# Side-chain changes in an antibody against an anti-sigma factor antagonist

Target, an anti-sigma factor antagonist from Actinomycetes: MYHDELTFSVRERRVGDTIVVELRGELDLFATPRLSARLDALTVQPRPALVLDLRQLAFMDCGALTALCRVRARTAARGGRLYVVTNRRHILRLLQVTRLLRAFDVFSDLPSALARAASASDTPTQADQGAIA

Starting antibody Fv: VH: EVQLVQSGAEVKKPGSSVKVSCKASGYTFLAYKIHWVRQAPGQGLEWIGEIDARTDKTNYNQKFKDRATLTVDKSTSTAYMELSSLRSEDTAVYYCARQVAGMIKPFPFNIWGQGTLVTVSS VL: DIQMTQSPSSVSASVGDRVTITCKASQGISMDLAWYQQKPGKSPKLLIYAGDSLGSGVPSRFSDSGSGTDFTLTISSLQPEDFATYFCQQYKSDPRTFGGGTKVEIK

Numbering is sequential along each chain rather than by an antibody scheme. All structures were computed, and each outcome came from comparing predicted interfaces, not from measurement.

The site lay in the target's C-terminal part. The heavy-chain CDR-H3 loop ran along target D105 to S108, near L92 and R102. CDR-H2 met target D109 and S112, while CDR-H1 lay against A115 and S119. Target D128 drew contacts from both CDR-H1 and CDR-H3, and the light chain reached target R102 and the region around G130.

## CDR-H3 and the neighbouring loops

The first candidate, heavy-chain R98S with M103W, was predicted to be a weaker binder than the start and was set aside. R98 had formed a salt bridge with target D128, which short, neutral serine could not replace. M103 had rested on target D105 and F107, whereas tryptophan lay on D105 and V106 in a shifted pose. Either change could have been responsible.

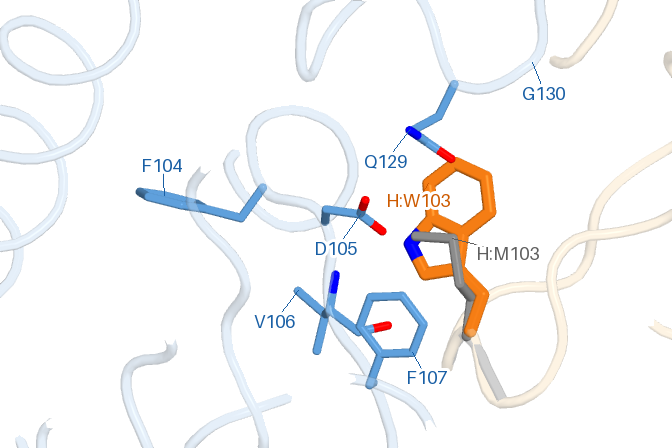
Heavy-chain M103W near target D105, V106 and F107, with the old side chain gray, the new one orange and target residues blue. In every panel, a dashed line is a polar contact in that particular model; the text goes by what most predictions agree on, which may be fewer bonds.

The candidate bearing heavy-chain T28S and V100P engaged the target more tightly in the model and became the best design so far. Serine stayed against target S119, now hydrogen bonding through its own backbone, whereas threonine had bonded to the target's backbone. Proline kept valine's contact with target R116, which heavy-chain A31 now also reached. Proline may have steadied the loop, but the two effects were not separated.

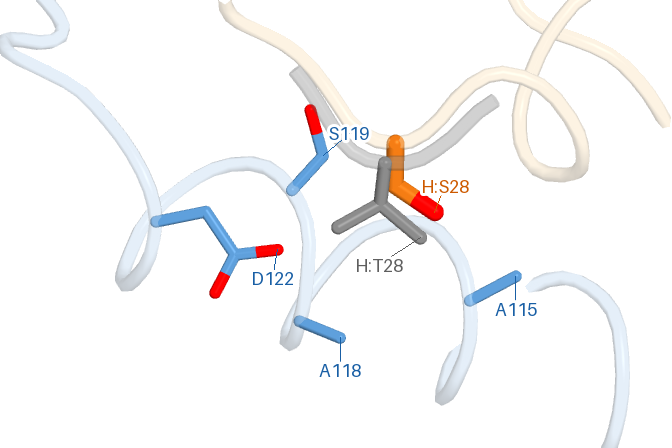
Heavy-chain T28S beside target A115, A118 and S119.

Made from that design, the heavy-chain P100G variant was expected to bind far less avidly. Proline had rested against target R116, and with glycine the antibody could not be placed reliably. Unlike valine or proline, glycine offers no side chain and little backbone restraint, so the loop probably lost both contact and shape.

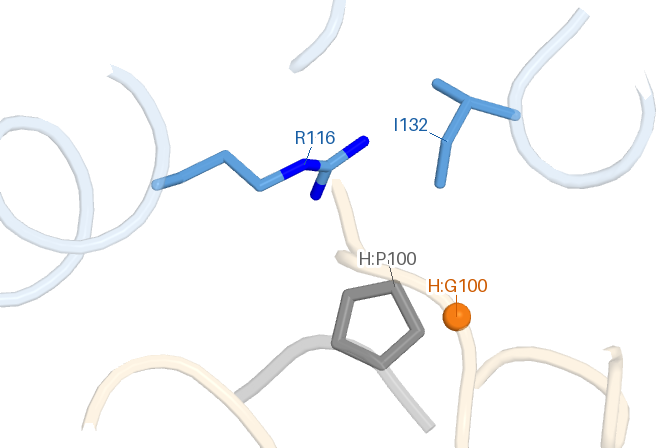
Heavy-chain P100G, laid onto the earlier design's pose, with target R116 and I132.

Heavy-chain R54T with N110D was estimated to diminish binding greatly. R54 had made a salt bridge with target D109 and a hydrogen bond to S112, while N110 had only grazed target D128. Neither replacement held a contact. The pose shifted, parting heavy-chain A31 from target R116 and heavy-chain I104 from target L101. Losing the arginine seemed the likelier cause, although aspartate might also have been repelled by target D128.

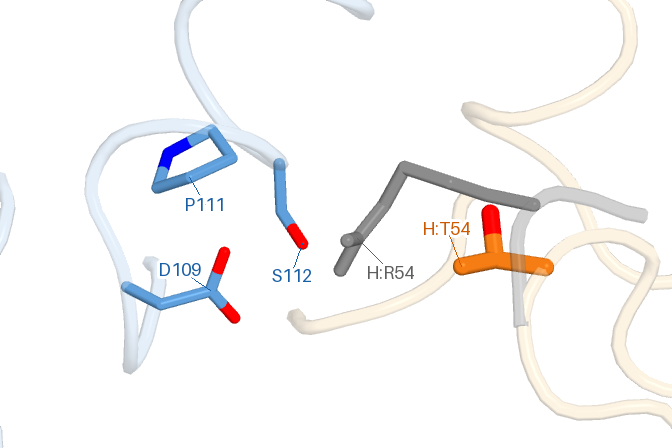
Heavy-chain R54T with target D109, P111 and S112.

In the predictions, heavy-chain A101Y with M103V appeared to compromise binding severely. Alanine had brushed target F107 and S112, and methionine had covered D105 and F107. The antibody now sat in a different pose, with valine on target F59 and tyrosine just reaching D61. The original site may have lacked room for tyrosine or needed methionine's reach.

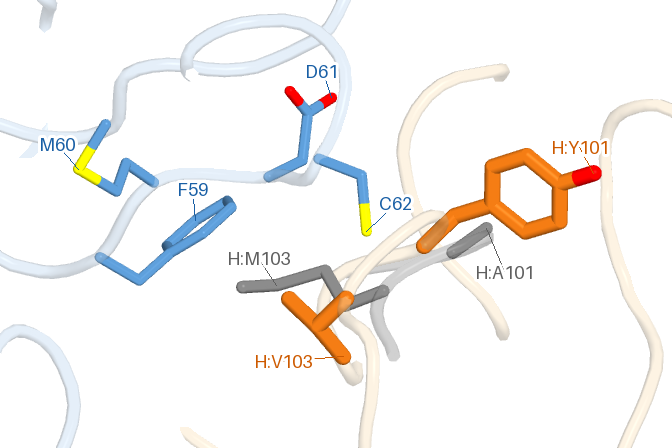
Heavy-chain A101Y and M103V near target F59 and D61, with the old binder laid onto the new pose.

Following heavy-chain L30I and G102S, the antibody was predicted to bind far more weakly. L30 had scarcely met target A115, but the G102 backbone had hydrogen bonded to both the backbone and side chain of target S108. No dependable complex emerged. Glycine permits close approaches and unusual backbone angles, so serine may have disturbed this pairing.

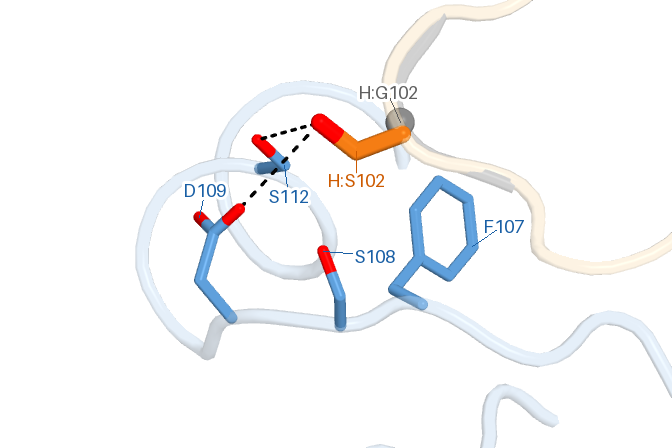
Heavy-chain G102S beside target F107, S108 and D109.

## Around target D109, A115 and D128

The candidate with heavy-chain L30N and Y32R was modelled as a much weaker binder than the best design so far. L30 had been marginal at target A115, whereas Y32 had hydrogen bonded to target D128. Arginine might seem a natural partner for aspartate, yet the variant had no trustworthy pose. Tyrosine's shape may have mattered, or leucine may have supported its own loop.

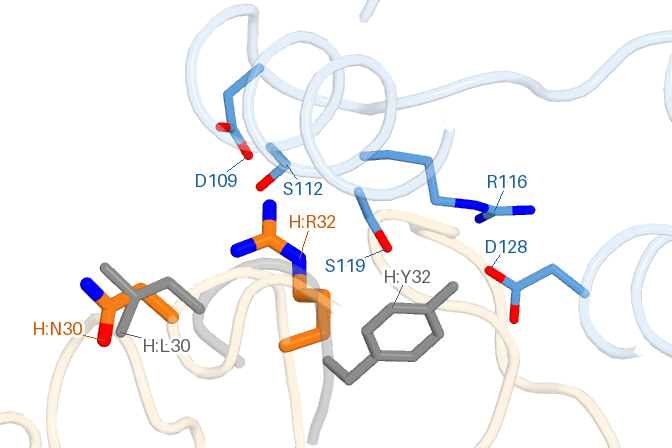
Heavy-chain L30N and Y32R, laid onto the earlier design's pose, with target R116, S119 and D128.

With heavy-chain R54N and N110G, the modelled antibody engaged the target far less tightly. Its placement was too uncertain to show new contacts. Asparagine lacks the charge and length with which R54 had reached target D109 and S112, a plausible cause. N110 had contributed little contact at target D128, though glycine there could have loosened CDR-H3.

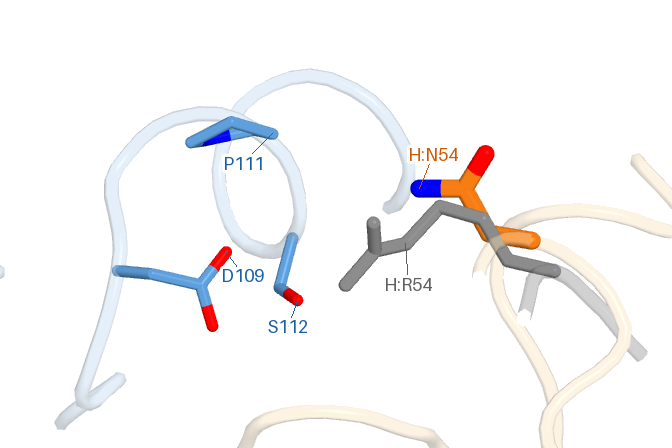
Heavy-chain R54N with target D109, P111 and S112.

The heavy-chain S28F and R98S variant was expected to bind less avidly than the best design so far. In a shifted pose, phenylalanine lay on target A115, replacing serine's contacts with target S119. The salt bridge to target D128 vanished again. Both candidates containing R98S had lost ground, implicating that bridge without isolating it.

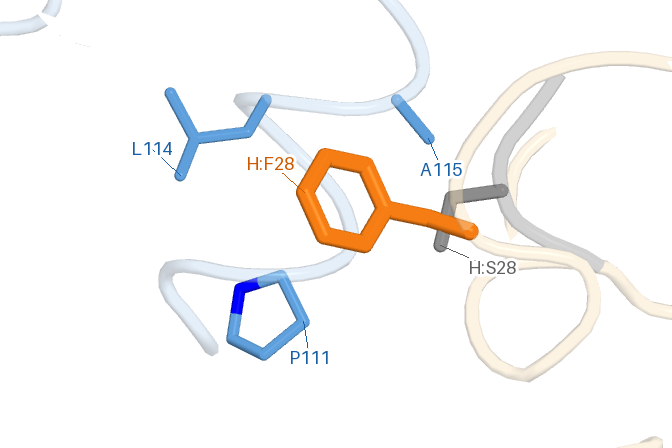
Heavy-chain S28F near target P111, L114 and A115, with the old binder laid onto the new pose.

The model estimated that heavy-chain A31S alone sharply diminished binding. Alanine had nestled against target A115 and R116, and serine yielded no reliable arrangement. The added hydroxyl may have crowded this spot or been buried without a hydrogen-bond partner.

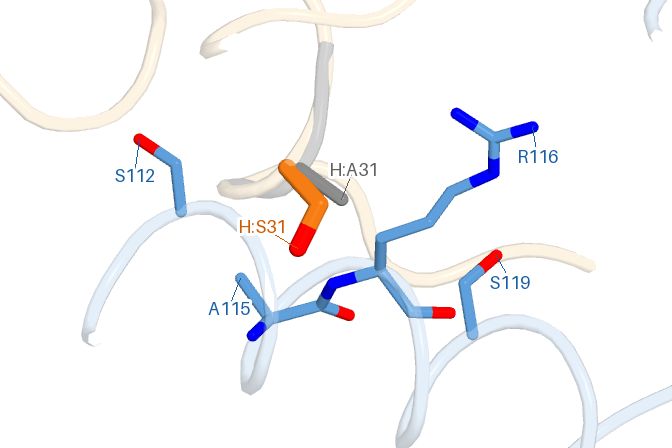
Heavy-chain A31S, laid onto the earlier design's pose, with target A115 and R116.

Heavy-chain R54K with I104W appeared to compromise computed binding badly. I104 had fitted against target L92, L101, V106 and S108 while pairing its backbone with that of V106. The variant could not be positioned with confidence. Tryptophan may have been too bulky for this largely hydrophobic patch, and lysine, though positive, may have failed to span target D109 and S112 as arginine had.

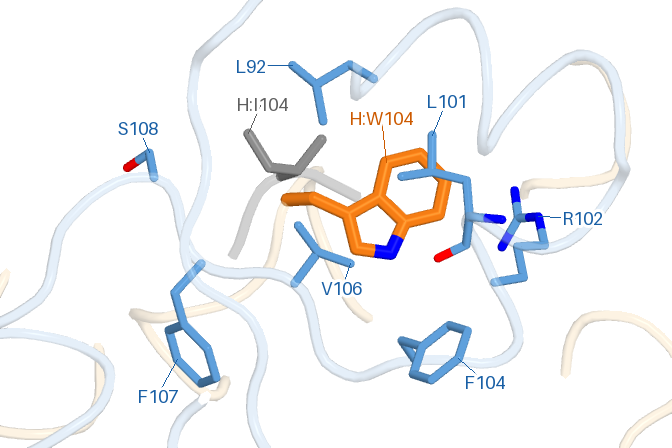
Heavy-chain I104W, laid onto the earlier design's pose, with target L92, L101 and V106.

## The light-chain edge

Following light-chain M31D and S56D, the antibody was predicted to bind more strongly, and both substitutions were carried forward. Methionine had only skimmed target R102, whereas D31 formed a salt bridge with it. Position 56 remained in faint contact with target Q126, and heavy-chain R54 gained contact with target P111. The new charge pair offered a plausible explanation, but neither substitution was tested alone.

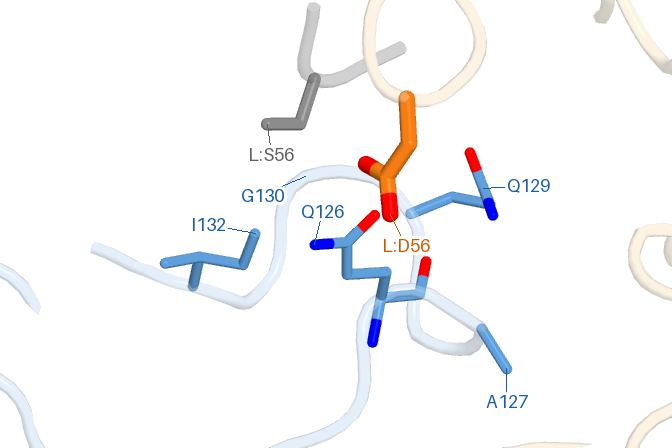
Light-chain S56D near target Q126, A127 and Q129.

## Heavy-chain contacts from target L101 to S119

Against this updated design, heavy-chain Y27T with M103V gave a far weaker predicted binder. Threonine gained a hydrogen bond to target S119, where tyrosine had made no lasting contact. Valine kept methionine's contact with target F107 but lost D105, and the pose shifted. Methionine's long, flexible chain may have suited this surface better than either valine or tryptophan.

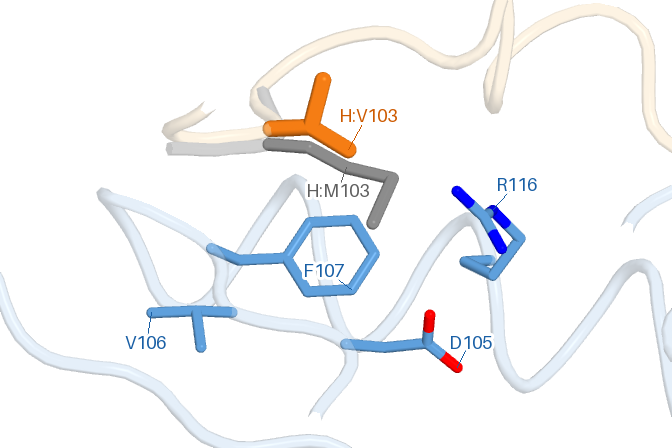
Heavy-chain M103V with target D105, V106 and F107.

The candidate bearing heavy-chain R54T and A101S was computed to engage the target much less tightly than the best design so far. R54 had contacted target D109, P111 and S112, while A101 had lightly touched target F107 and S112. No credible pose remained to inspect. Every replacement of R54 had accompanied a large loss, suggesting a need for arginine, although each came with a second substitution.

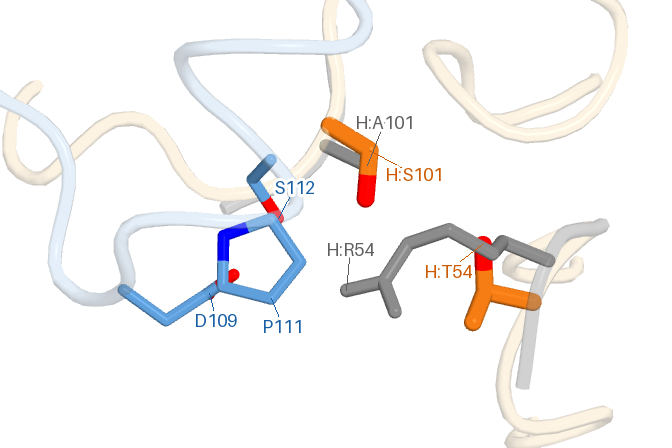
Heavy-chain R54T and A101S with target D109, P111 and S112.

The heavy-chain K105L variant was expected to bind more avidly than the best design so far, and it was kept. Lysine had lain against target L101 and R102, bringing two positive charges together. Leucine retained both contacts, probably relieving the repulsion while suiting the nonpolar L101. The gain came even though light-chain D31 lost its salt bridge with target R102.

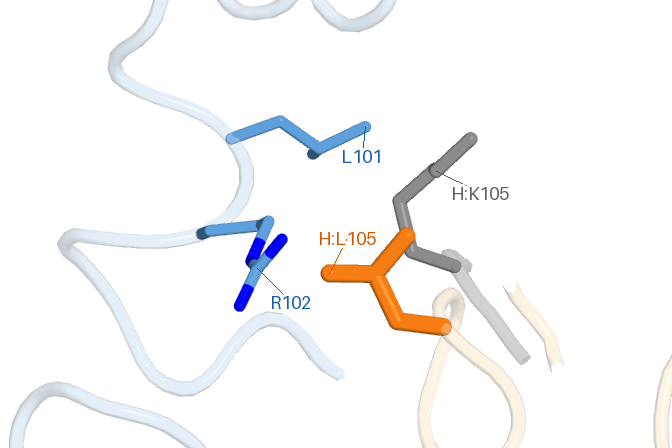
Heavy-chain K105L beside target L101 and R102.

## The whole interface

The best design overall carried heavy-chain T28S, V100P and K105L with light-chain M31D and S56D. Its interface was modelled with confidence, and its predicted binding was far better than that of the start.

Final sequence: VH: EVQLVQSGAEVKKPGSSVKVSCKASGYSFLAYKIHWVRQAPGQGLEWIGEIDARTDKTNYNQKFKDRATLTVDKSTSTAYMELSSLRSEDTAVYYCARQPAGMILPFPFNIWGQGTLVTVSS VL: DIQMTQSPSSVSASVGDRVTITCKASQGISDDLAWYQQKPGKSPKLLIYAGDSLGDGVPSRFSDSGSGTDFTLTISSLQPEDFATYFCQQYKSDPRTFGGGTKVEIK

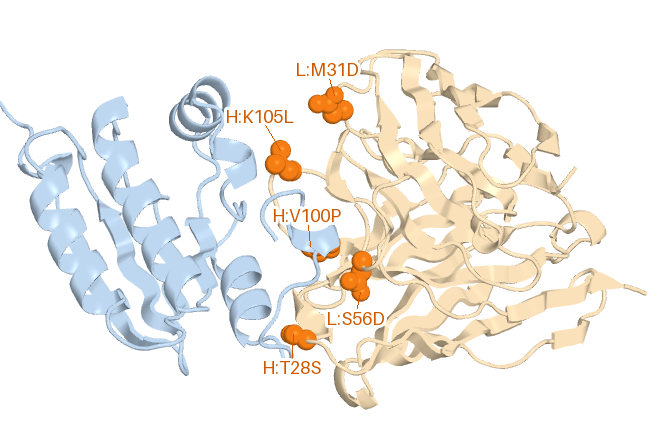
The final complex, with the target pale blue, the binder pale orange and side chains that differ from the start as orange spheres.

The predictions favored an interface carried by the heavy chain. Its polar contacts were arginine at 54 facing target D109 and S112, and arginine at 98 with tyrosine at 32 facing target D128. In CDR-H3, they favored glycine at 102 for backbone pairing with target S108, followed by methionine, isoleucine and leucine as moderately sized nonpolar side chains. Alanine at heavy-chain 31 suited the target helix, and proline at 100 was strongly preferred to glycine.

Single substitutions gave the clearest evidence, at heavy-chain 31, 100 and 105. The other preferences, including serine at heavy-chain 28 and aspartates at light-chain 31 and 56, rested on paired changes. The predictions argued against removing either arginine, adding bulk at heavy-chain 101 to 104, introducing even a hydroxyl at heavy-chain 31, or placing positive charge beside target R102.